Designing a nanobody against a RelE/ParE family toxin

The target is a bacterial type II toxin-antitoxin system toxin of the RelE/ParE family.

Target sequence: MVGPGYEVEFRPEAQRDLAAQDKRVAQLVIDRIRWLAEHFDEIRPEPLRGRAWRGVFKLRAGAYRVLYTVSRERRIVSVHRVGHRKDIYRAG

Starting nanobody, the first working design: QVQLVETGGGLVQPGGSLRLSCTASGFTFSGSLMTWYRQAPGKQRELVAVITSLGTPINYTDSVRGRFTISRDNTKNMVYLQMNSLKPEDTAVYYCNVLFRSSWGQGTQVTVSS

Co-folded model of the target and the binder:
């Protein structure tokens, strides 16, 4: 059935991003991250384009995006940022 | 090794209150998102509440909104769940955990019955 899922880590900025969202958005994002971690071996991660984003993937959660990296060896998904698609790709 | 020990459960009448505690060790507690889950007999474990490492609650399941409050004390490596206005449907084993971690402690039984 399902193999062992991935562990999830949240970088400090991702935690602040989540805390800034209203309850509905935070729940949507948490549910999508849970799905990602439980099914990571079965999906094709969607990489971001551009040299500055090398190794970074995005997860879509409605109008919001979760930016993450992954260690397949350690089986860890590291969440870097959470934000509205209009804002999340801004530099810095 | 991560260890999570839940305490504070018990038998309480409808409308009553309980405060659950969770002692955590074996990881960097102050950097982790912490959760409470519950599992009623015959049901799947469900998320009850999530709190950030800085102490900001970010999620409560709808059935407990306004009645339960998650909090934490990073100096003591503890997470709490204050449960007010308890209802029979809150009867369950309650577990704390690091968000999305798949290994669980023994939990603490909460029984709401007249």
């Amino acid at each position: 059935m399902v193999g062992p899922g991935y562990e999830v880590e949240f970088r400090p900025e991702a935690q602040r991003d989540l805390a800034a969202q209203d309850k509905r958005v935070a729940q949507l994002v948490i549910d999508r991250i849970r799905w990602l971690a439980e099914h990571f071996d079965e999906i094709r991660p969607e990489p971001l384009r551009g040299r500055a984003w090398r190794g970074v993937f995005k997860l879509r959660a409605g109008a919001y995006r979760v930016l993450y990296t992954v260690s397949r060896e350690r089986r860890i998904v590291s969440v870097h940022r959470v934000g509205h698609r209009k804002d999340i790709y801004r530099a810095g | 090794q991560v260890q999570l020990v839940e305490t504070g459960g018990g038998l309480v009448q409808p409308g009553g209150s309980l405060r659950l505690s969770c002692t955590a060790s074996g990881f960097t507690f102050s950097g982790s998102l912490m959760t409470w889950y519950r599992q009623a007999p015959g049901k799947q474990r469900e998320l009850v509440a999530v709190i950030t490492s800085l102490g900001t609650p970010i999620n409560y399941t709808d059935s407990v909104r306004g009645r339960f409050t998650i909090s934490r004390d990073n100096t003591k490596n503890m997470v709490y769940l204050q449960m007010n206005s308890l209802k029979p449907e809150d009867t369950a084993v309650y577990y704390c955990n690091v968000l999305f971690r798949s290994s669980w402690g023994q939990g603490t039984q909460v029984t709401v019955s007249s």

Every verdict on binding below rests on a predicted score for the interface, and the structures are computed too, so nothing here has been measured. Residues are numbered sequentially along each chain as shown, not by an antibody scheme.

1. Verdict on Leu33 to Thr? Detrimental, by prediction: the variant ranks plainly below the starting design, which stays as the working design. Position 33 lies in CDR1, the first of the nanobody's three binding loops. Neither the leucine version nor the threonine version has a computed pose firm enough to read contacts from. What we can say is chemical: threonine is smaller and more polar than leucine, so a loss of greasy surface is a reasonable inference, though not one we can see.

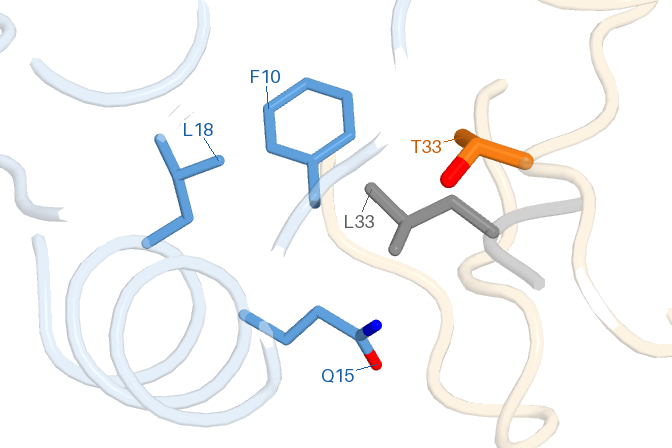
Leu33 to Thr in close-up, with the old side chain gray, the new one orange, and target residues Phe10, Gln15 and Leu18 blue. Each close-up shows one of several predicted models, with close polar atoms joined by dashes; the discussion ignores those that don't recur across predictions.

2. I'd welcome your opinion on whether Ser102 to Asn pushes the affinity of the binder up or down. Neither direction, it seems: the prediction puts the two about level, and the working design keeps its serine. Position 102 is in CDR3, the third binding loop. Again there is no dependable pose before or after, so contacts cannot explain the tie. Both side chains are polar and uncharged, which may be why the exchange costs so little.

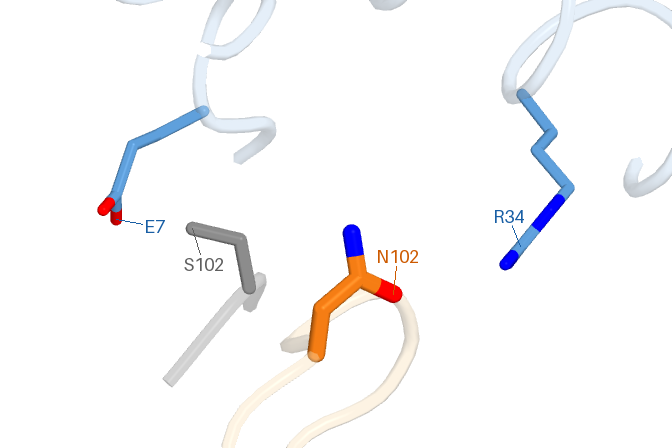
Ser102 to Asn, with target residues Glu7 and Arg34.

3. Should I expect Leu33 to Ser to leave binding to the target intact, or change it? Change it, for the worse, the model predicts, and by a plain margin. The working design keeps Leu33. We are back at the CDR1 position of the first round, now with a side chain that is smaller still and also polar. The poses remain too uncertain to show what either residue touches. Still, two small polar replacements have now been predicted to weaken binding here, which fits the inference that this spot prefers a greasy side chain.

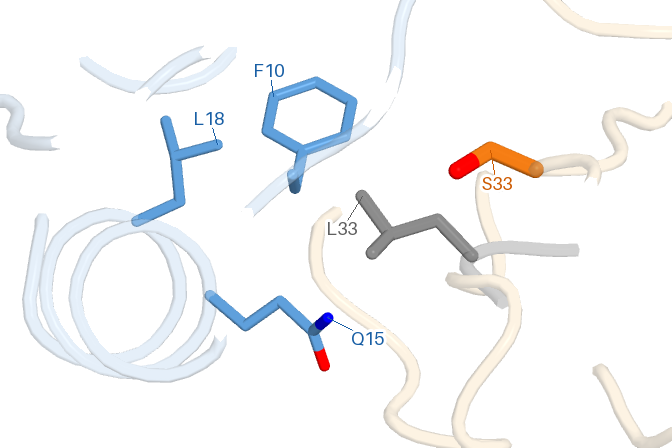
Leu33 to Ser, with target residues Phe10, Gln15 and Leu18.

4. Verdict on Arg101 to Gly? Beneficial, by prediction, and plainly so; the glycine is carried into the working design. Position 101 sits in CDR3, next to the serine of the second round. The arginine has no trustworthy pose, and the glycine that replaces it makes no lasting contact with the target. The gain therefore cannot be credited to a new interaction. Perhaps the loop is better off without a long, charged side chain, but that is an inference the contacts cannot test.

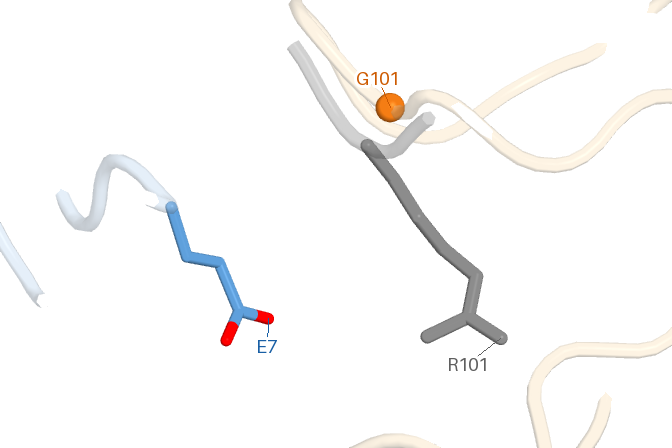
Arg101 to Gly, with target residue Glu7.

5. Does Ser32 to Lys, do you think, push the affinity of the binder up or down? Up, according to the prediction, by a plain margin, and Lys32 joins the working design. This is CDR1 again, one residue before Leu33. A small polar side chain gives way to a long, positively charged one. Yet neither the serine nor, at this stage, the lysine holds a steady contact with the target. The contacts leave this improvement unexplained, and it is better to say so than to invent a partner for the lysine.

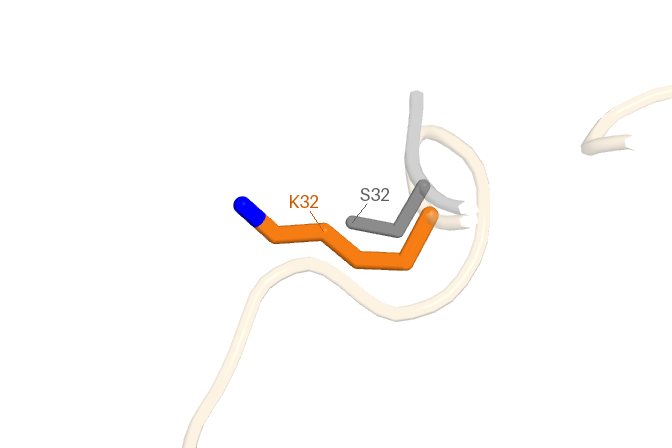
Ser32 to Lys; no target residue is close enough to be drawn.

6. Should I expect Leu33 to Asp to leave binding intact, or change it? Change it, for the worse, and the predicted loss is large. Leu33 stays. This time the working design has a readable pose, in which Leu33 rests against the target's Phe10 and Gln15. With aspartate in its place, no reliable pose remains. The likely reason is that a negatively charged side chain is a poor replacement for a greasy one beside an aromatic ring.

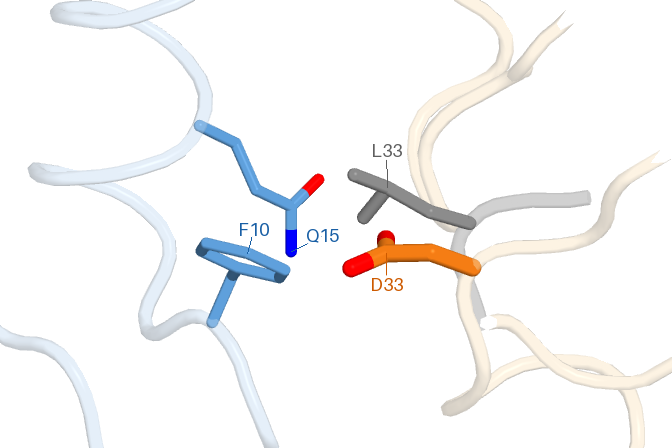
Leu33 to Asp, with target residues Phe10 and Gln15.

7. Verdict on Ile58 to Leu? Neutral, by prediction, so the working design is unchanged. Position 58 is in CDR2, the second binding loop. The isoleucine lies against Leu18 and Ala19 on the target, and the leucine lies against the same two residues. These side chains are equally greasy and have the same number of atoms, so it makes sense that one can stand in for the other.

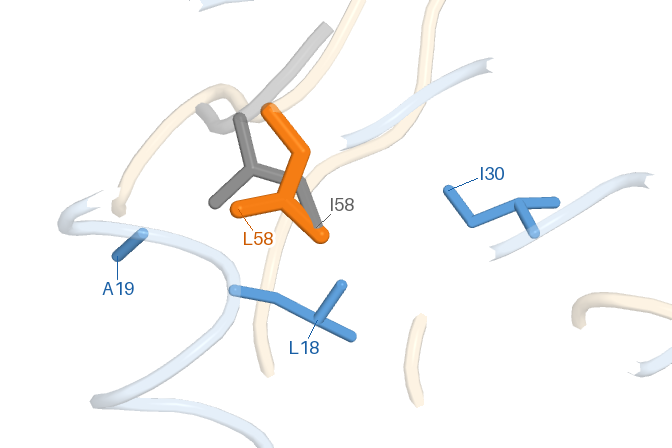
Ile58 to Leu, with target residues Leu18, Ala19 and Ile30.

8. I'd like your opinion on Ser53 to Asn: does it push the affinity of the binder up or down? Down, and a long way, in the prediction. Ser53 is kept. In CDR2 of the working design, this serine hydrogen-bonds to the target's Gln15 twice over, once through its backbone and once through its side chain. The asparagine variant has no reliable pose, so neither bond can be counted on. Asparagine is polar and can hydrogen-bond too, which means polarity alone does not account for the drop; its larger size may matter, but the contacts cannot settle it.

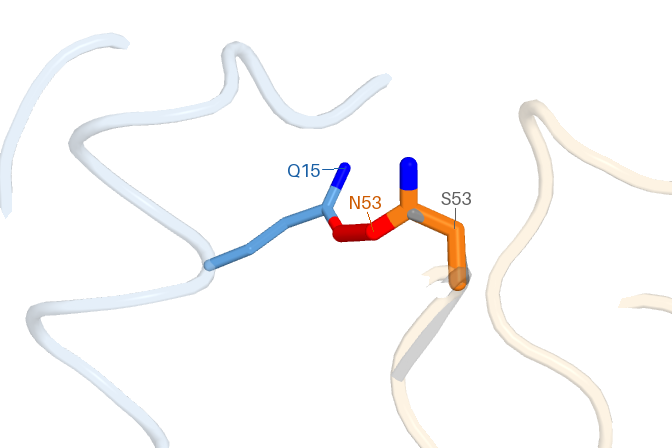
Ser53 to Asn, with target residue Gln15.

9. Should I expect Asn59 to Tyr to leave binding to the target intact, or change it? Leave it about intact, says the prediction, and the working design keeps its asparagine. Position 59 is near the end of CDR2. Asn59 both hydrogen-bonds to the target's Gln27 and lies against it. Tyr59 keeps the packing but gives up the hydrogen bond. One plausible reading is that the tyrosine's larger surface makes up for the lost bond.

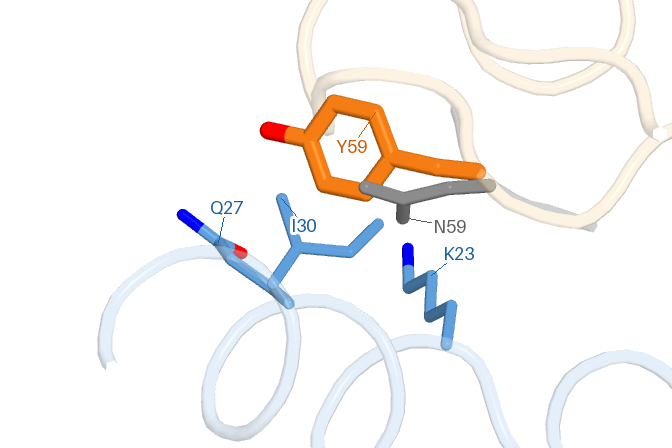
Asn59 to Tyr, with target residues Lys23, Gln27 and Ile30.

10. Verdict on Phe100 to Trp? Detrimental, by prediction, and plainly so. Phe100 remains in the working design. This CDR3 residue is well buried among target residues, touching Val8, Phe10, Ile30, Ile33 and Arg34. Tryptophan is also aromatic and greasy, so character is not the obvious problem. It is bulkier, though, and the inference is that the space filled by phenylalanine does not readily take more. The variant has no firm pose in which to check this.

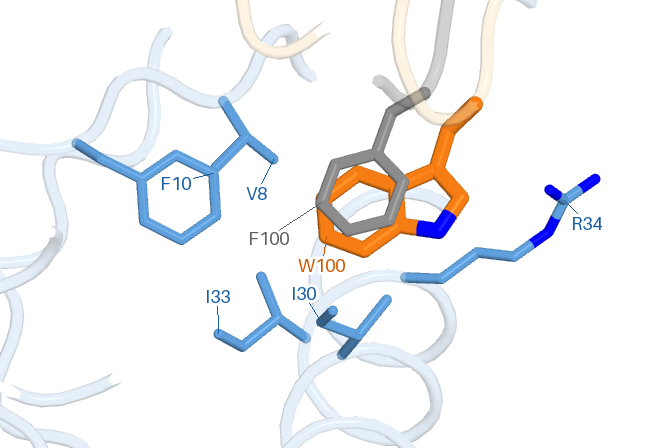
Phe100 to Trp, with target residues Val8, Phe10, Ile30, Ile33 and Arg34.

11. What is your opinion: does Leu33 to His push the affinity of the binder up or down? Down, and by a large predicted margin, so Leu33 survives another round. In the working design it still sits against the target's Phe10 and Gln15, and the histidine variant offers no dependable pose to compare. Histidine is not small, so size cannot be the whole story at this position. What threonine, serine, aspartate and histidine share is that all are more polar than leucine, and that is the likeliest common fault.

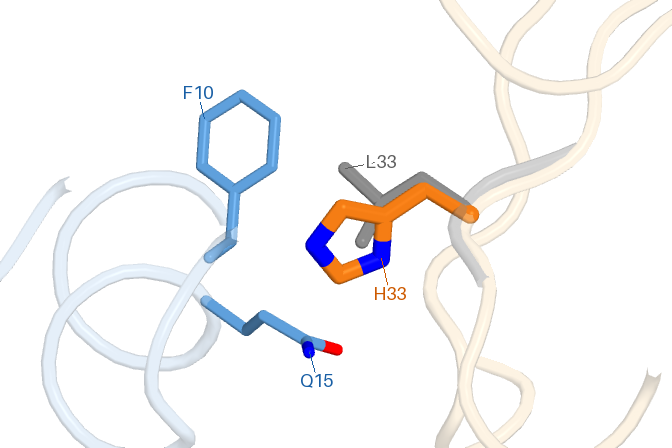
Leu33 to His, laid onto the earlier design's pose, with target residues Phe10 and Gln15.

12. Should I expect Asn59 to Asp together with Leu99 to Thr to leave binding intact, or change it? Change it, for the worse, with a large predicted loss. Neither substitution is kept. In the working design, Asn59 of CDR2 bonds to and packs against the target's Gln27, while Leu99 of CDR3 leans on Phe10. Neither replacement has a reliable pose. Trading leucine for the smaller, more polar threonine could well weaken a greasy contact, but the two changes arrive together, and this round cannot divide the blame.

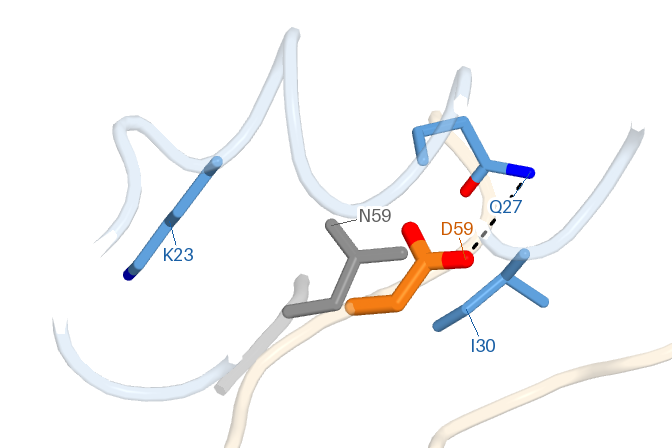
Asn59 to Asp, with target residues Lys23, Gln27 and Ile30.

13. Verdict on Thr52 to Leu together with Asn59 to Ile? Neutral, by prediction, and the working design stands. Both positions are in CDR2. Thr52 has only a marginal contact with the target's Gln15, whereas Leu52 packs against it properly. Ile59 loses the hydrogen bond to Gln27 but still lies against that residue and adds Ala26. Gains and losses may roughly cancel, though the pair cannot tell us what either substitution does alone.

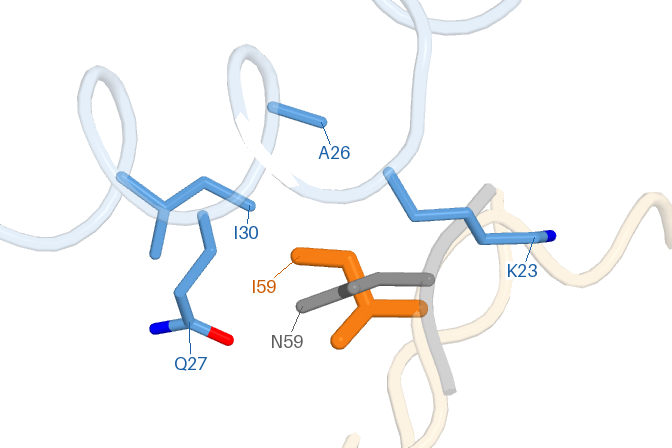
Asn59 to Ile, with target residues Lys23, Ala26, Gln27 and Ile30.

14. I'd welcome your opinion on whether Ser53 to Tyr pushes the affinity of the binder up or down. Up, and by a large predicted margin; Tyr53 enters the working design. This is the CDR2 position where asparagine fared badly. The tyrosine keeps the backbone hydrogen bond to the target's Gln15 but loses the one made by the serine side chain. The new contacts appear next door, in CDR1: the backbone of Ser30 bonds to Gln15, the backbones of Gly31 and target Phe10 bond to each other, and the side chain of Lys32 bonds to the backbone of Val8. The large aromatic side chain may help settle the neighbouring loop, but that is inferred from the company it keeps.

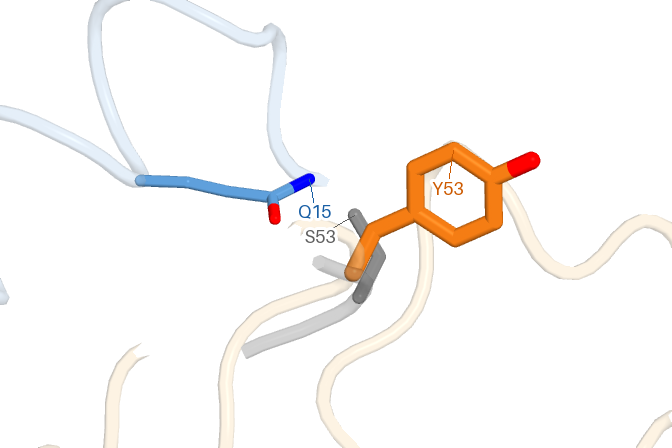
Ser53 to Tyr, with target residue Gln15.

15. Should I expect Ser30 to Met together with Leu99 to Met to leave binding to the target intact, or change it? Change it, for the worse, and the prediction makes the loss large. The working design keeps Ser30 and Leu99. In CDR1, Met30 loses the backbone bond to the target's Gln15, although Gly31 picks one up. In CDR3, Met99 still touches Phe10 and Ile30, just as Leu99 does. Tyr53 gains packing on Pro12 and Gln15, but the bonds from Gly31 to Phe10, Lys32 to Val8 and Asn59 to Gln27 all vanish. Those lost bonds plausibly outweigh the new packing; which methionine is responsible stays open.

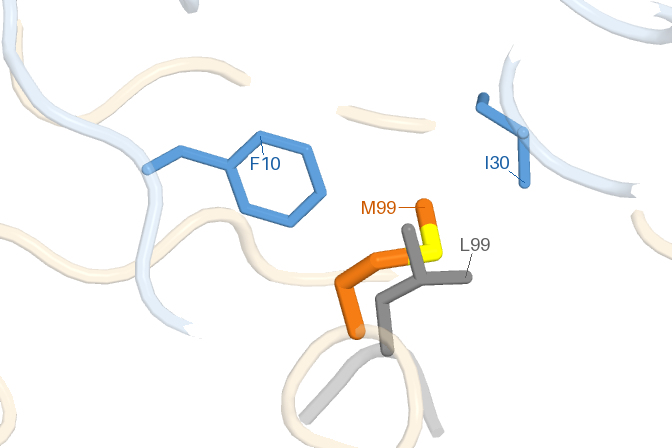
Leu99 to Met, with target residues Phe10 and Ile30.

16. Verdict on Thr52 to Ser? Detrimental, by prediction, and heavily so for such a small substitution. Thr52 stays. In the present working design this CDR2 threonine packs against the target's Gln15, and the serine hardly reaches it. Serine lacks threonine's methyl group, so a lost patch of greasy contact is the natural inference. The CDR1 bonds from Ser30 to Gln15, Gly31 to Phe10 and Lys32 to Val8 disappear as well, while Tyr53 gains packing on Pro12 and Gln15.

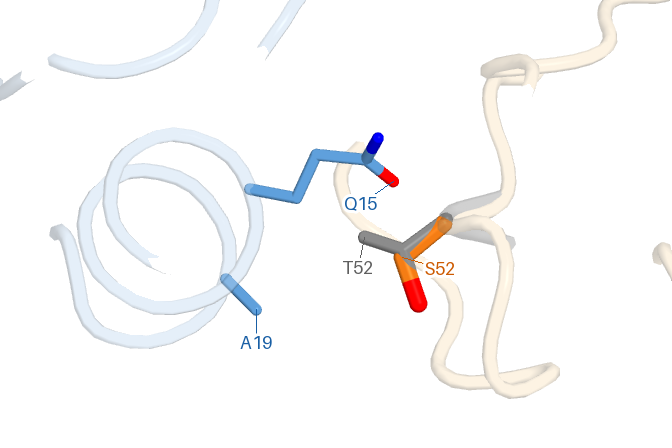
Thr52 to Ser, with target residues Gln15 and Ala19.

17. Do Ser30 to Lys and Asn59 to Glu, made together, push the affinity of the binder up or down, in your opinion? Up, the prediction says, by a plain margin, and both enter the working design. Lys30 in CDR1 keeps the backbone bond to the target's Gln15 that Ser30 made. In CDR2, Glu59 gives up the bond to Gln27 and packs against Lys23 instead, where opposite charges are likely to suit each other. Nearby, the binder's Tyr60 now packs on Gln27 and Ile30 and hydrogen-bonds to Asp31, while the binder's Arg65 no longer crowds Lys23 with a like charge. Most of the visible change is around Glu59, but the two substitutions were not tested apart, so the credit stays shared.

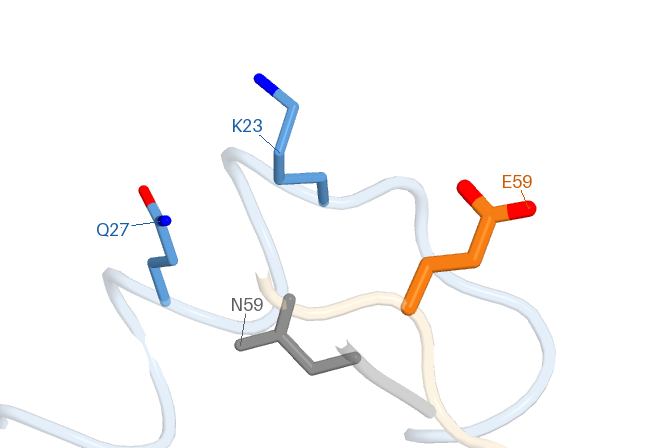
Asn59 to Glu, with target residues Lys23 and Gln27.

18. Should I expect Phe100 to Met to leave binding intact, or change it? Change it, for the worse, with a large predicted loss, so Phe100 stays. The puzzle is that Met100 in CDR3 touches the same target residues as the phenylalanine: Val8, Ile30, Ile33 and Arg34. Elsewhere, Lys32 loses its packing on Glu7 and the binder's Asp62 loses its packing on Lys23. Those losses may contribute, but the contacts do not fully explain the size of the drop. Methionine is greasy but not aromatic, and tryptophan is aromatic but bulkier; phenylalanine's particular combination of shape and size seems to be what suits this site.

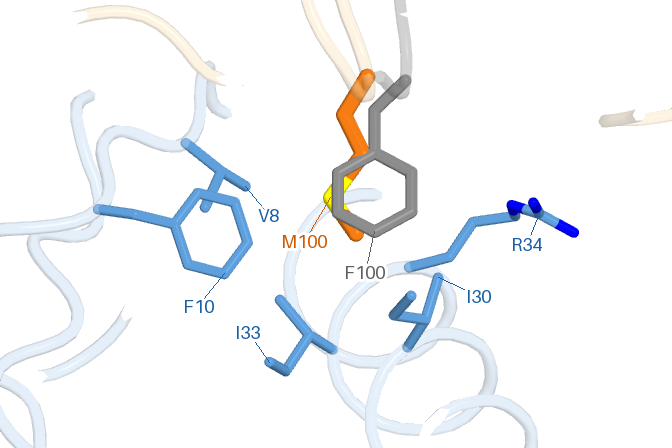
Phe100 to Met, with target residues Val8, Phe10, Ile30, Ile33 and Arg34.

So which design stands at the end? The one from the seventeenth round, carrying Ser30 to Lys, Ser32 to Lys, Ser53 to Tyr, Asn59 to Glu and Arg101 to Gly. It is predicted to bind far better than the starting nanobody, and its computed interface is a confident one.

Final sequence: QVQLVETGGGLVQPGGSLRLSCTASGFTFKGKLMTWYRQAPGKQRELVAVITYLGTPIEYTDSVRGRFTISRDNTKNMVYLQMNSLKPEDTAVYYCNVLFGSSWGQGTQVTVSS

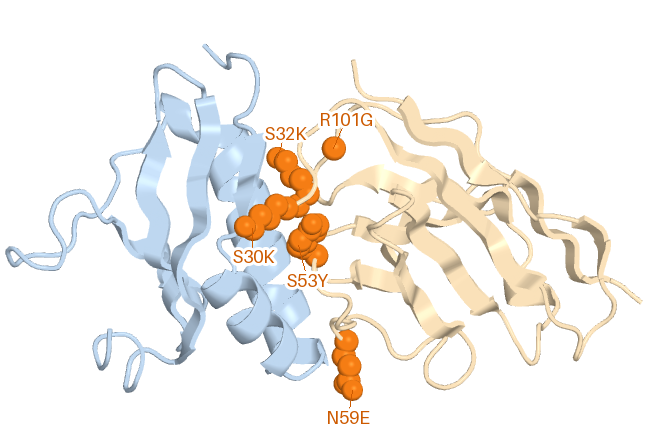
The whole final complex, with the target pale blue, the binder pale orange, and the side chains that differ from the start shown as orange spheres.

What, then, does this target want from a binder? The predictions favor a greasy core. Leu33 faces Phe10 and Gln15, and every more polar replacement tried there is predicted to weaken binding. Phe100 sits among Val8, Ile30, Ile33 and Arg34, and neither a bulkier aromatic nor a flexible methionine matches it. Leu99, against Phe10 and Ile30, looks worth keeping, though both of its replacements were tried alongside another change. At position 58, isoleucine and leucine serve equally well against Leu18 and Ala19.

Around Gln15, the predictions favor tyrosine at 53 over serine or asparagine, and threonine over serine at 52; leucine at 52 is tolerated, at least when paired with isoleucine at 59. The backbones of residues 30, 31 and 53 also bond to this stretch of the target, so changes that might disturb those loops deserve care.

At the edges, charge matters. Lys32 ends up in a salt bridge with the target's Glu7, and Asp62 in one with Lys23. Glu59 also packs on Lys23, a promising match of charges, though its benefit was seen only together with Lys30. Tyrosine is tolerated at 59, while aspartate has been tried only in a pair that did badly. In CDR3, glycine is favored over arginine at 101, for reasons the contacts do not show, and position 102 appears indifferent to serine or asparagine.

What to avoid, then, is polar or charged side chains at 33, a change of size or shape at 100, and trimming at 52.